The target is bacterial serine acetyltransferase.

Target sequence: MIESREDLRRYLEADKQALGANTSHPLVRSKNSMVWLTDPIYRWERLLRRCEYWENCHASRLSFPIRLLLRRRFARQSARLGFSIPLNVFGPGLCILHYGSIVVSRHSRIGGGCTINSCVNIGAHKGGSPIIGERVYLGPGAKLFGAIEIADDVKVGANAVVCKSCEVPGSVLIGIPARPL

Starting minibinder sequence: QKEDFTKEEWKKIFKLLGILDIATNIDLDIYAERFKKGGSLEEYIKAKEAWEAFDKAIETIEELFQ

Backbone model:
């Protein structure tokens, strides 16, 4: 969670590095640093982190005008990209591969270094929301639901439906319902 | 933590909030222009300038709240 201006700088840099390291991302393929500045996903992740910083560190009447403007811009960009992603659910180094529908429950917690495709849902169900570890890969169309725990380095295959915990790091989960390979 | 701002600090903050509000609306104009024309150097430059203005304004406000 962002709890200082130093955390904000660290999250912004980690997100930038994560997006730049993805060889499938359009920005990496261009190799033009100016294209980085106009990428809508990169811009959205910067807005996400600034909204988190202001809400976590400066939630007062004095900051209200700036928090309102930041939330307005964040909501507008989220709607354009198809994202329903709350503040404070993703750790640093978030790699969103494509715009498109992504829906995440506000009580979910996802560790740093997450790579996430489009059409992913991380939802609440009876008893809570998913707690997901570090460096998890979420394939296109993956669905994760309920009070489940997902270990570090887990990979969730395309269209997999994960409704049970996975405590083994590095597991690959596939199918409906998802099972380890 | 900052409890209040001076008159001069408030004047600066309101000016910076105006820059943020203007930048917020540029994305819609850029999107519409791209849709009509299939993309252009002008759209890129406008988007870049809006982001730079937004980033500079928000950084300045952050410094005032330190």
């Amino acid at each position: 969670m962002i709890e200082s201006r130093e955390d904000l700088r660290r999250y912004l840099e980690a997100d930038k590095q994560a997006l730049g390291a993805n060889t499938s991302h359009p920005l990496v393929r261009s190799k033009n640093s100016m294209v980085w500045l106009t990428d809508p996903i990169y811009r959205w992740e910067r807005l996400l982190r600034r909204c988190e910083y202001w809400e976590n560190c400066h939630a007062s009447r004095l900051s209200f005008p700036i928090r309102l403007l930041l939330r307005r811009r964040f909501a507008r960009q989220s709607a354009r990209l198809g994202f329903s992603i709350p503040l404070n659910v993703f750790g640093p180094g978030l790699c969103i591969l494509h715009y498109g529908s992504i829906v995440v429950s506000r009580h979910s917690r996802i560790g740093g270094g997450c790579t996430i495709n489009s059409c992913v849902n991380i939802g609440a169900h009876k008893g809570g929301s998913p707690i997901i570890g570090e460096r998890v890969y979420l394939g296109p169309g993956a669905k994760l639901f309920g009070a489940i725990e997902i270990a570090d380095d887990v990979k969730v295959g395309a269209n997999a439906v994960v409704c049970k915990s996975c405590e083994v790091p590095g597991s690959v989960l596939i199918g409906i319902p998802a099972r380890p390979l | 933590q900052k409890e209040d701002f001076t008159k001069e600090e408030w004047k600066k903050i309101f000016k910076l909030l105006g820059i943020l509000d203007i930048a917020t609306n540029i994305d819609l104009d850029i999107y519409a222009e791209r849709f009509k024309k299939g993309g252009s150097l002008e759209e890129y430059i406008k988007a870049k300038e809006a982001w730079e203005a937004f980033d500079k304004a928000i950084e300045t406000i952050e410094e005032l709240f330190q």

All structures and outcomes described here are computed predictions, and none has been measured in an experiment.

The first candidate carries I58M in helix 3 of the binder, where isoleucine lies against target R50 and L70. Predicted affinity is maintained, and the starting design remains the reference, the design that each candidate is built from and compared with. Methionine keeps both contacts and also reaches target W54. Elsewhere, among other shifts, binder D29 gains a salt bridge to target R80 while binder D21 loses one to target R72, so gains and losses may cancel.

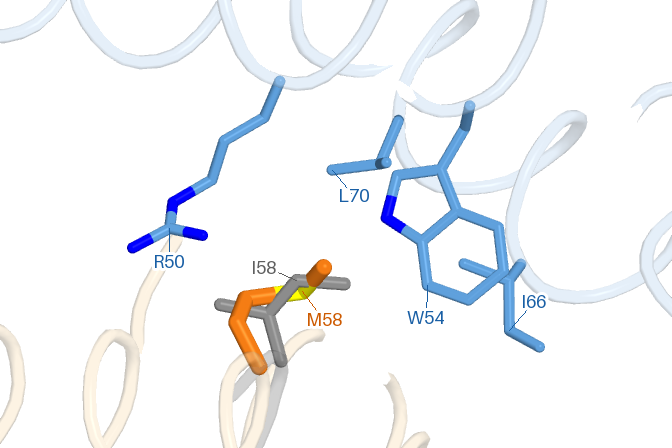
I58M near target R50, W54, I66 and L70, with the old side chain in gray, the new one in orange and target residues in blue. In every panel, a dashed line is a polar contact in that particular model; the discussion ignores those that don't recur across predictions.

W51R replaces a helix 3 tryptophan that rests on target R43. Relative to the reference, the predicted interaction is weaker. The variant cannot be placed reliably on the target, so its contacts are unknown. The replacement removes a broad aromatic surface and would put a positive charge beside an arginine, and either could account for the loss.

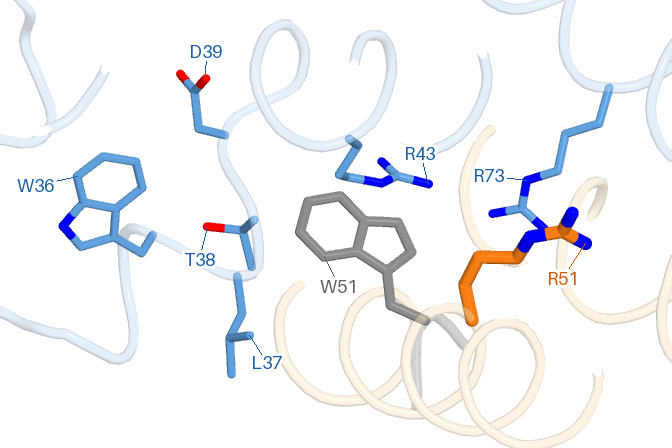
W51R laid onto the reference pose, with target W36, L37, T38, D39, R43 and R73.

Binder E62, also in helix 3, forms a salt bridge with target R50 and contacts target Y53 and W54. The E62L candidate is predicted to bind more weakly than the reference. No dependable bound arrangement emerges. Leucine could in principle sit against the aromatic rings, but it cannot pair with the arginine, which is the likely cost.

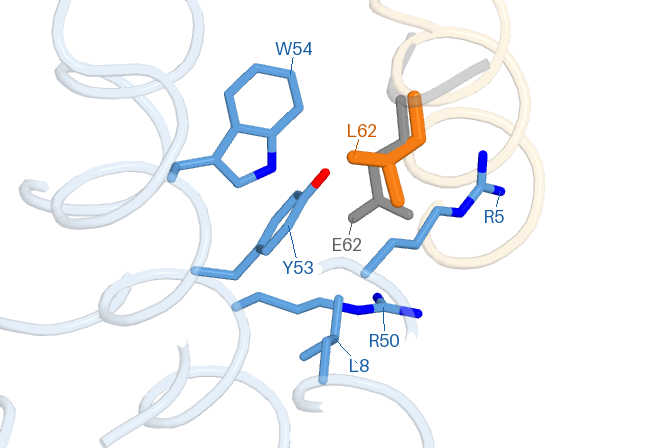
E62L with target R5, L8, R50, Y53 and W54.

E62N exchanges the same partner of target R50 for a shorter, neutral amide. With the reference as the baseline, this lowers computed affinity, and the binder's placement is again uncertain. Polarity alone appears to be no substitute for the charge and reach of glutamate.

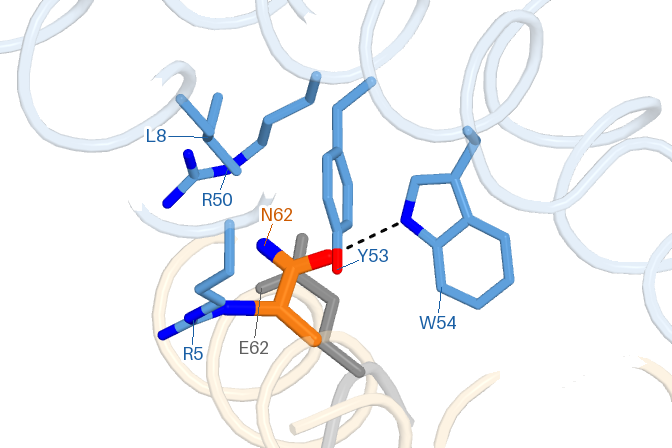
E62N with target R5, L8, R50, Y53 and W54.

Y31F removes the hydroxyl from a helix 2 tyrosine that has no persistent contact with the target. The modelled association seems to hold, and the reference stays as it is. Phenylalanine likewise makes no lasting contact, which probably explains the tolerance. Binder K48 now meets target L37 and binder D55 pairs with target R43, without evident benefit.

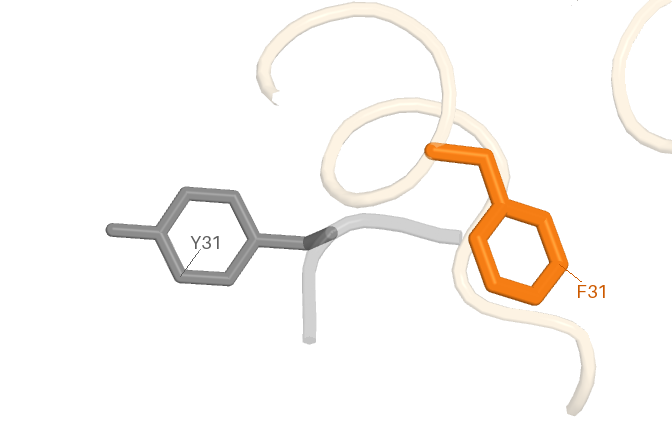
Y31F with the old binder laid onto the new pose and no target residue close enough to be drawn.

T24W enlarges a helix 1 residue that only grazes target R72, R73 and R76. The binder's predicted hold on the target is unchanged, and the replacement is not kept. Tryptophan settles against target L69 and R73, and binder K48 reaches target L37, but the salt bridge from binder D21 to target R72 disappears. The extra packing may merely offset that loss.

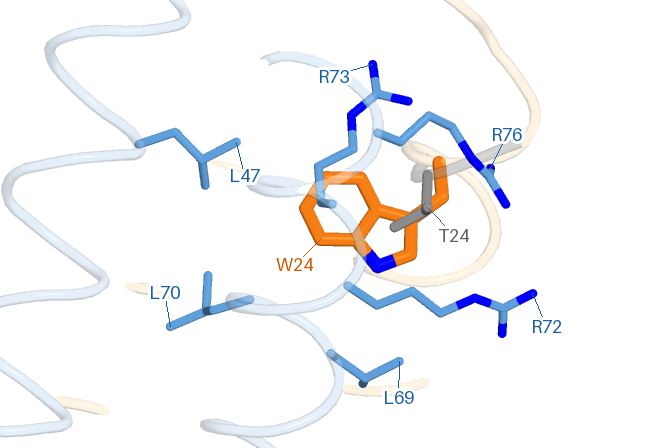
T24W with target L47, L69, L70, R72, R73 and R76.

E62R reverses the charge of the binder glutamate that pairs with target R50. Predicted affinity decreases, and the complex has no well-defined geometry. Repulsion from the target arginine may contribute, but the simplest reading of leucine, asparagine and arginine together is that all lack the carboxylate.

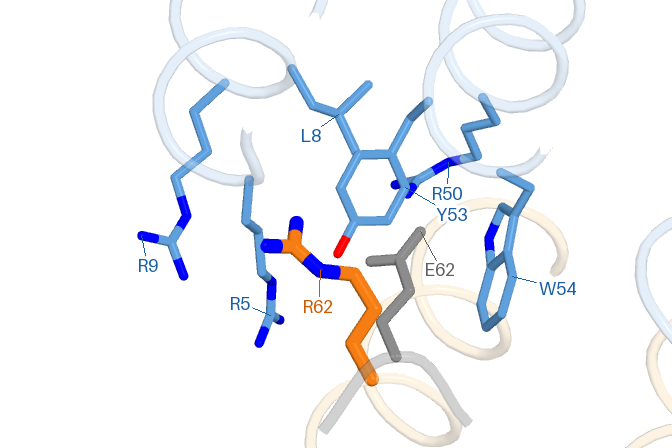
E62R laid onto the reference pose, with target R5, L8, R9, R50, Y53 and W54.

I61L swaps a helix 3 isoleucine, in contact with target W54 and I66, for its isomer. The predicted interaction is far stronger, and this candidate becomes the reference. Leucine touches the same target residues, so the contacts alone do not explain the gain. Its branch point lies farther from the backbone, which may suit both the helix and the shape of this hydrophobic patch.

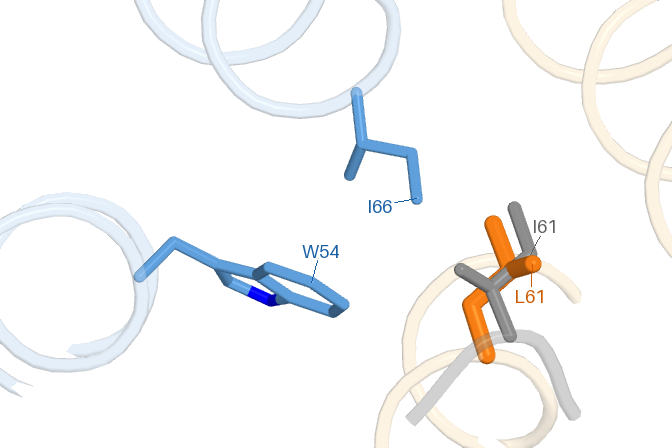
I61L with target W54 and I66.

In the new reference, binder D55 in helix 3 forms salt bridges with target R46 and R50. The D55R candidate is expected to bind far more weakly, and no trustworthy pose is obtained. An arginine here would face like charges, plausibly turning attraction into repulsion at the center of the interface.

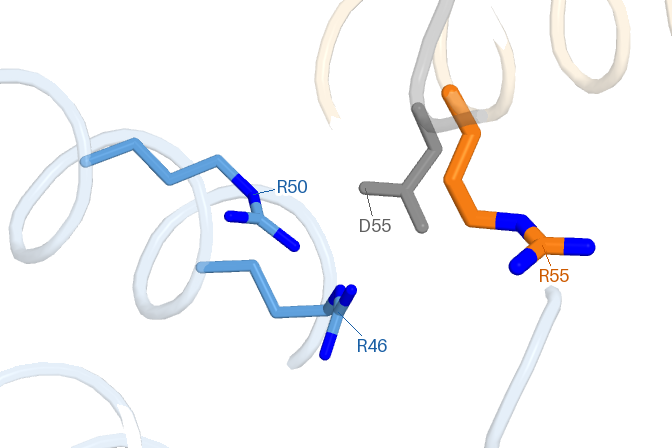
D55R laid onto the reference pose, with target R46 and R50.

Q66D changes the binder's C-terminal residue, which hydrogen-bonds to target R5. The replacement raises computed affinity and joins I61L in the reference. Aspartate lies against target R5 and forms a salt bridge with it, a charged pairing that probably underlies the gain. Other shifts may also matter: binder D29 gains contacts with target Q77 and R80, and binder T24 with target R72, while binder W51 leaves target Q77.

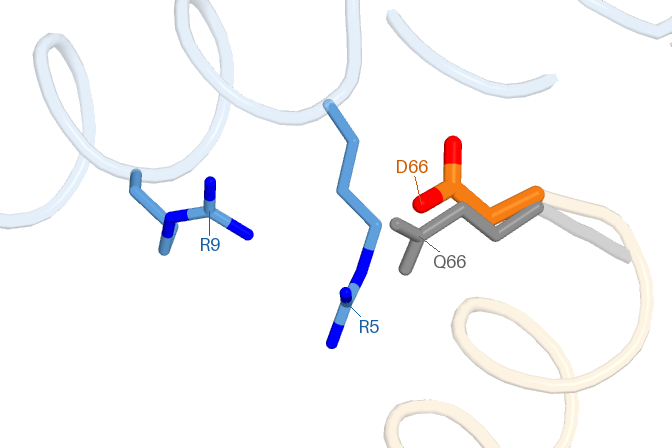
Q66D with target R5 and R9.

E3Q neutralizes a glutamate in the binder's N-terminal loop that just brushes target L62. The modelled association seems to deteriorate. Glutamine makes the same marginal contact, while binder K48 and D55 lose their packing against target L37 and W36, respectively. Nothing local explains the result, although reduced negative charge may be unfavorable against this arginine-rich surface.

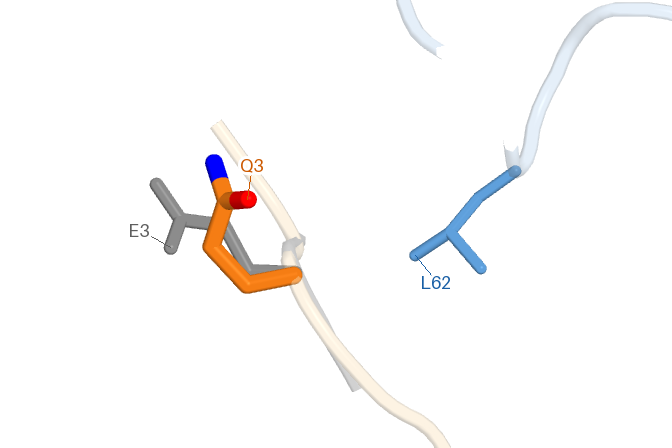
E3Q with target L62.

E33Q makes the same chemical change in helix 2, at a glutamate that forms a salt bridge with target R80. The predicted hold on the target loosens. Glutamine keeps no stable contact, so the missing ion pair is the likely cause. Binder T24 also parts from target R72, and binder W51 trades target L37 for Q77.

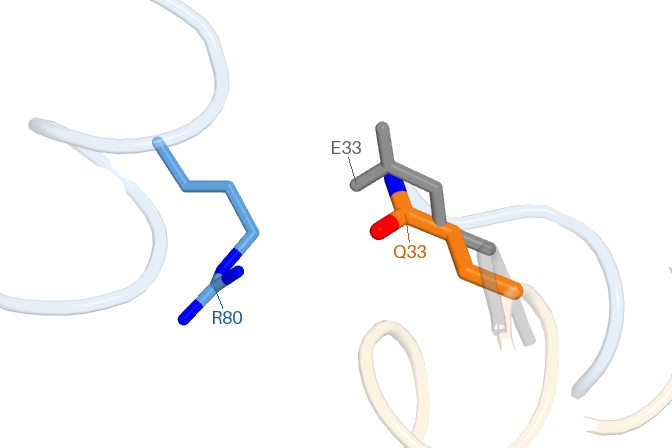
E33Q with target R80.

L61Y puts an aromatic ring in place of the binder leucine seated against target W54 and I66. Predicted affinity decreases sharply, and the variant finds no convincing position on the target. Tyrosine is probably too bulky for a site that distinguishes even leucine from isoleucine, and its hydroxyl may be costly to bury.

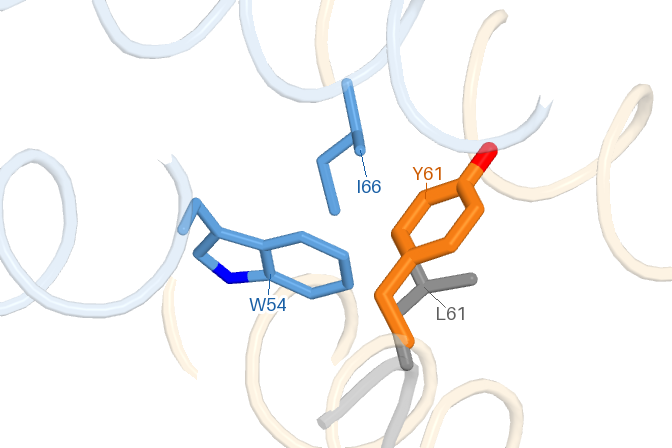
L61Y with target W54 and I66.

I30E replaces a helix 2 isoleucine at the edge of contact with target R80. The predicted interaction is stronger, and I30E is carried forward with I61L and Q66D. Glutamate also only skims target R80, while binder T24 and E63 lose contact with target R72 and R5, respectively. These contacts do not account for the gain, which may come from longer-range attraction to the target's arginines.

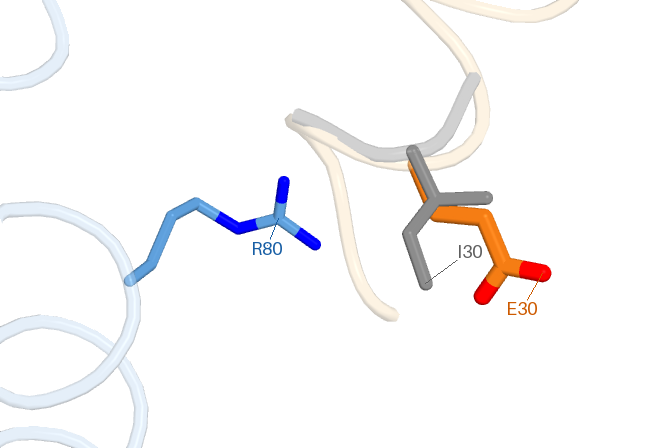
I30E with target R80.

D55W replaces the binder aspartate that now touches target W36 as well as pairing with target R46 and R50. This candidate is expected to bind far more weakly than the reference, and its binding mode is unresolved. Tryptophan, like arginine at this position, removes the negative charge and adds bulk, so lost salt bridges and crowding are both plausible causes.

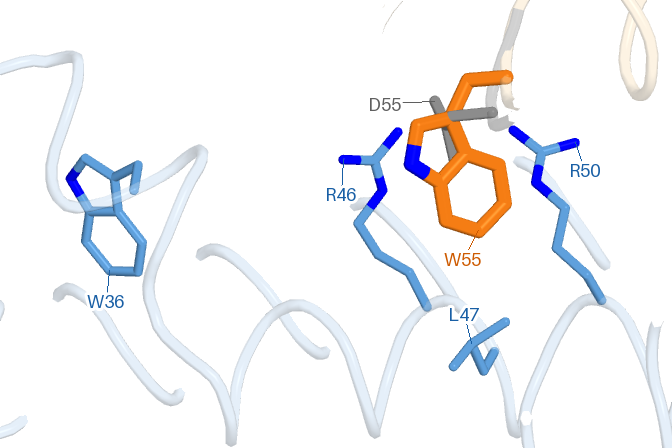
D55W with target W36, R46, L47 and R50.

The best design overall is I30E/I61L/Q66D, which has a confidently modelled interface and is predicted to bind far more strongly than the starting design.

Final sequence: QKEDFTKEEWKKIFKLLGILDIATNIDLDEYAERFKKGGSLEEYIKAKEAWEAFDKAIETLEELFD

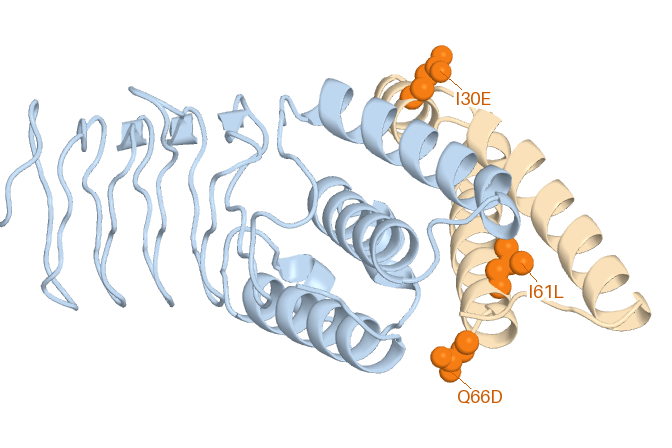
The whole final complex, with the target in pale blue, the binder in pale orange and the side chains of I30E/I61L/Q66D as orange spheres.

The predictions favor a binder that combines well-fitted hydrophobic side chains with acidic partners for the target's arginines. Helix 3 carries most of the interface. Binder W51 spreads across target W36, L37, R43, L47 and R73, binder F54 and I58 cover target L70, and binder L61 and F65 meet target W54 and I66. Among the residues compared, tryptophan is preferred at binder position 51 and leucine at 61, whereas 58 accepts isoleucine or methionine. On the same helix, acidic side chains are favored at D55, facing target R46 and R50, and at E62, facing target R50.

Outside helix 3, binder W10, L17 and L20 add hydrophobic contacts, and binder D27 and D29 pair with target R80. Acidic residues are also favored at binder positions 3, 30, 33 and 66, although none of these holds a steady salt bridge in the final model, which suggests a role for overall charge complementarity. Added bulk at binder position 24 and removal of the hydroxyl at 31 bring no predicted benefit. The changes that the predictions disfavor are arginine at binder position 51, 55 or 62, loss of the negative charge at 3, 33, 55 or 62, and a large aromatic side chain at 55 or 61.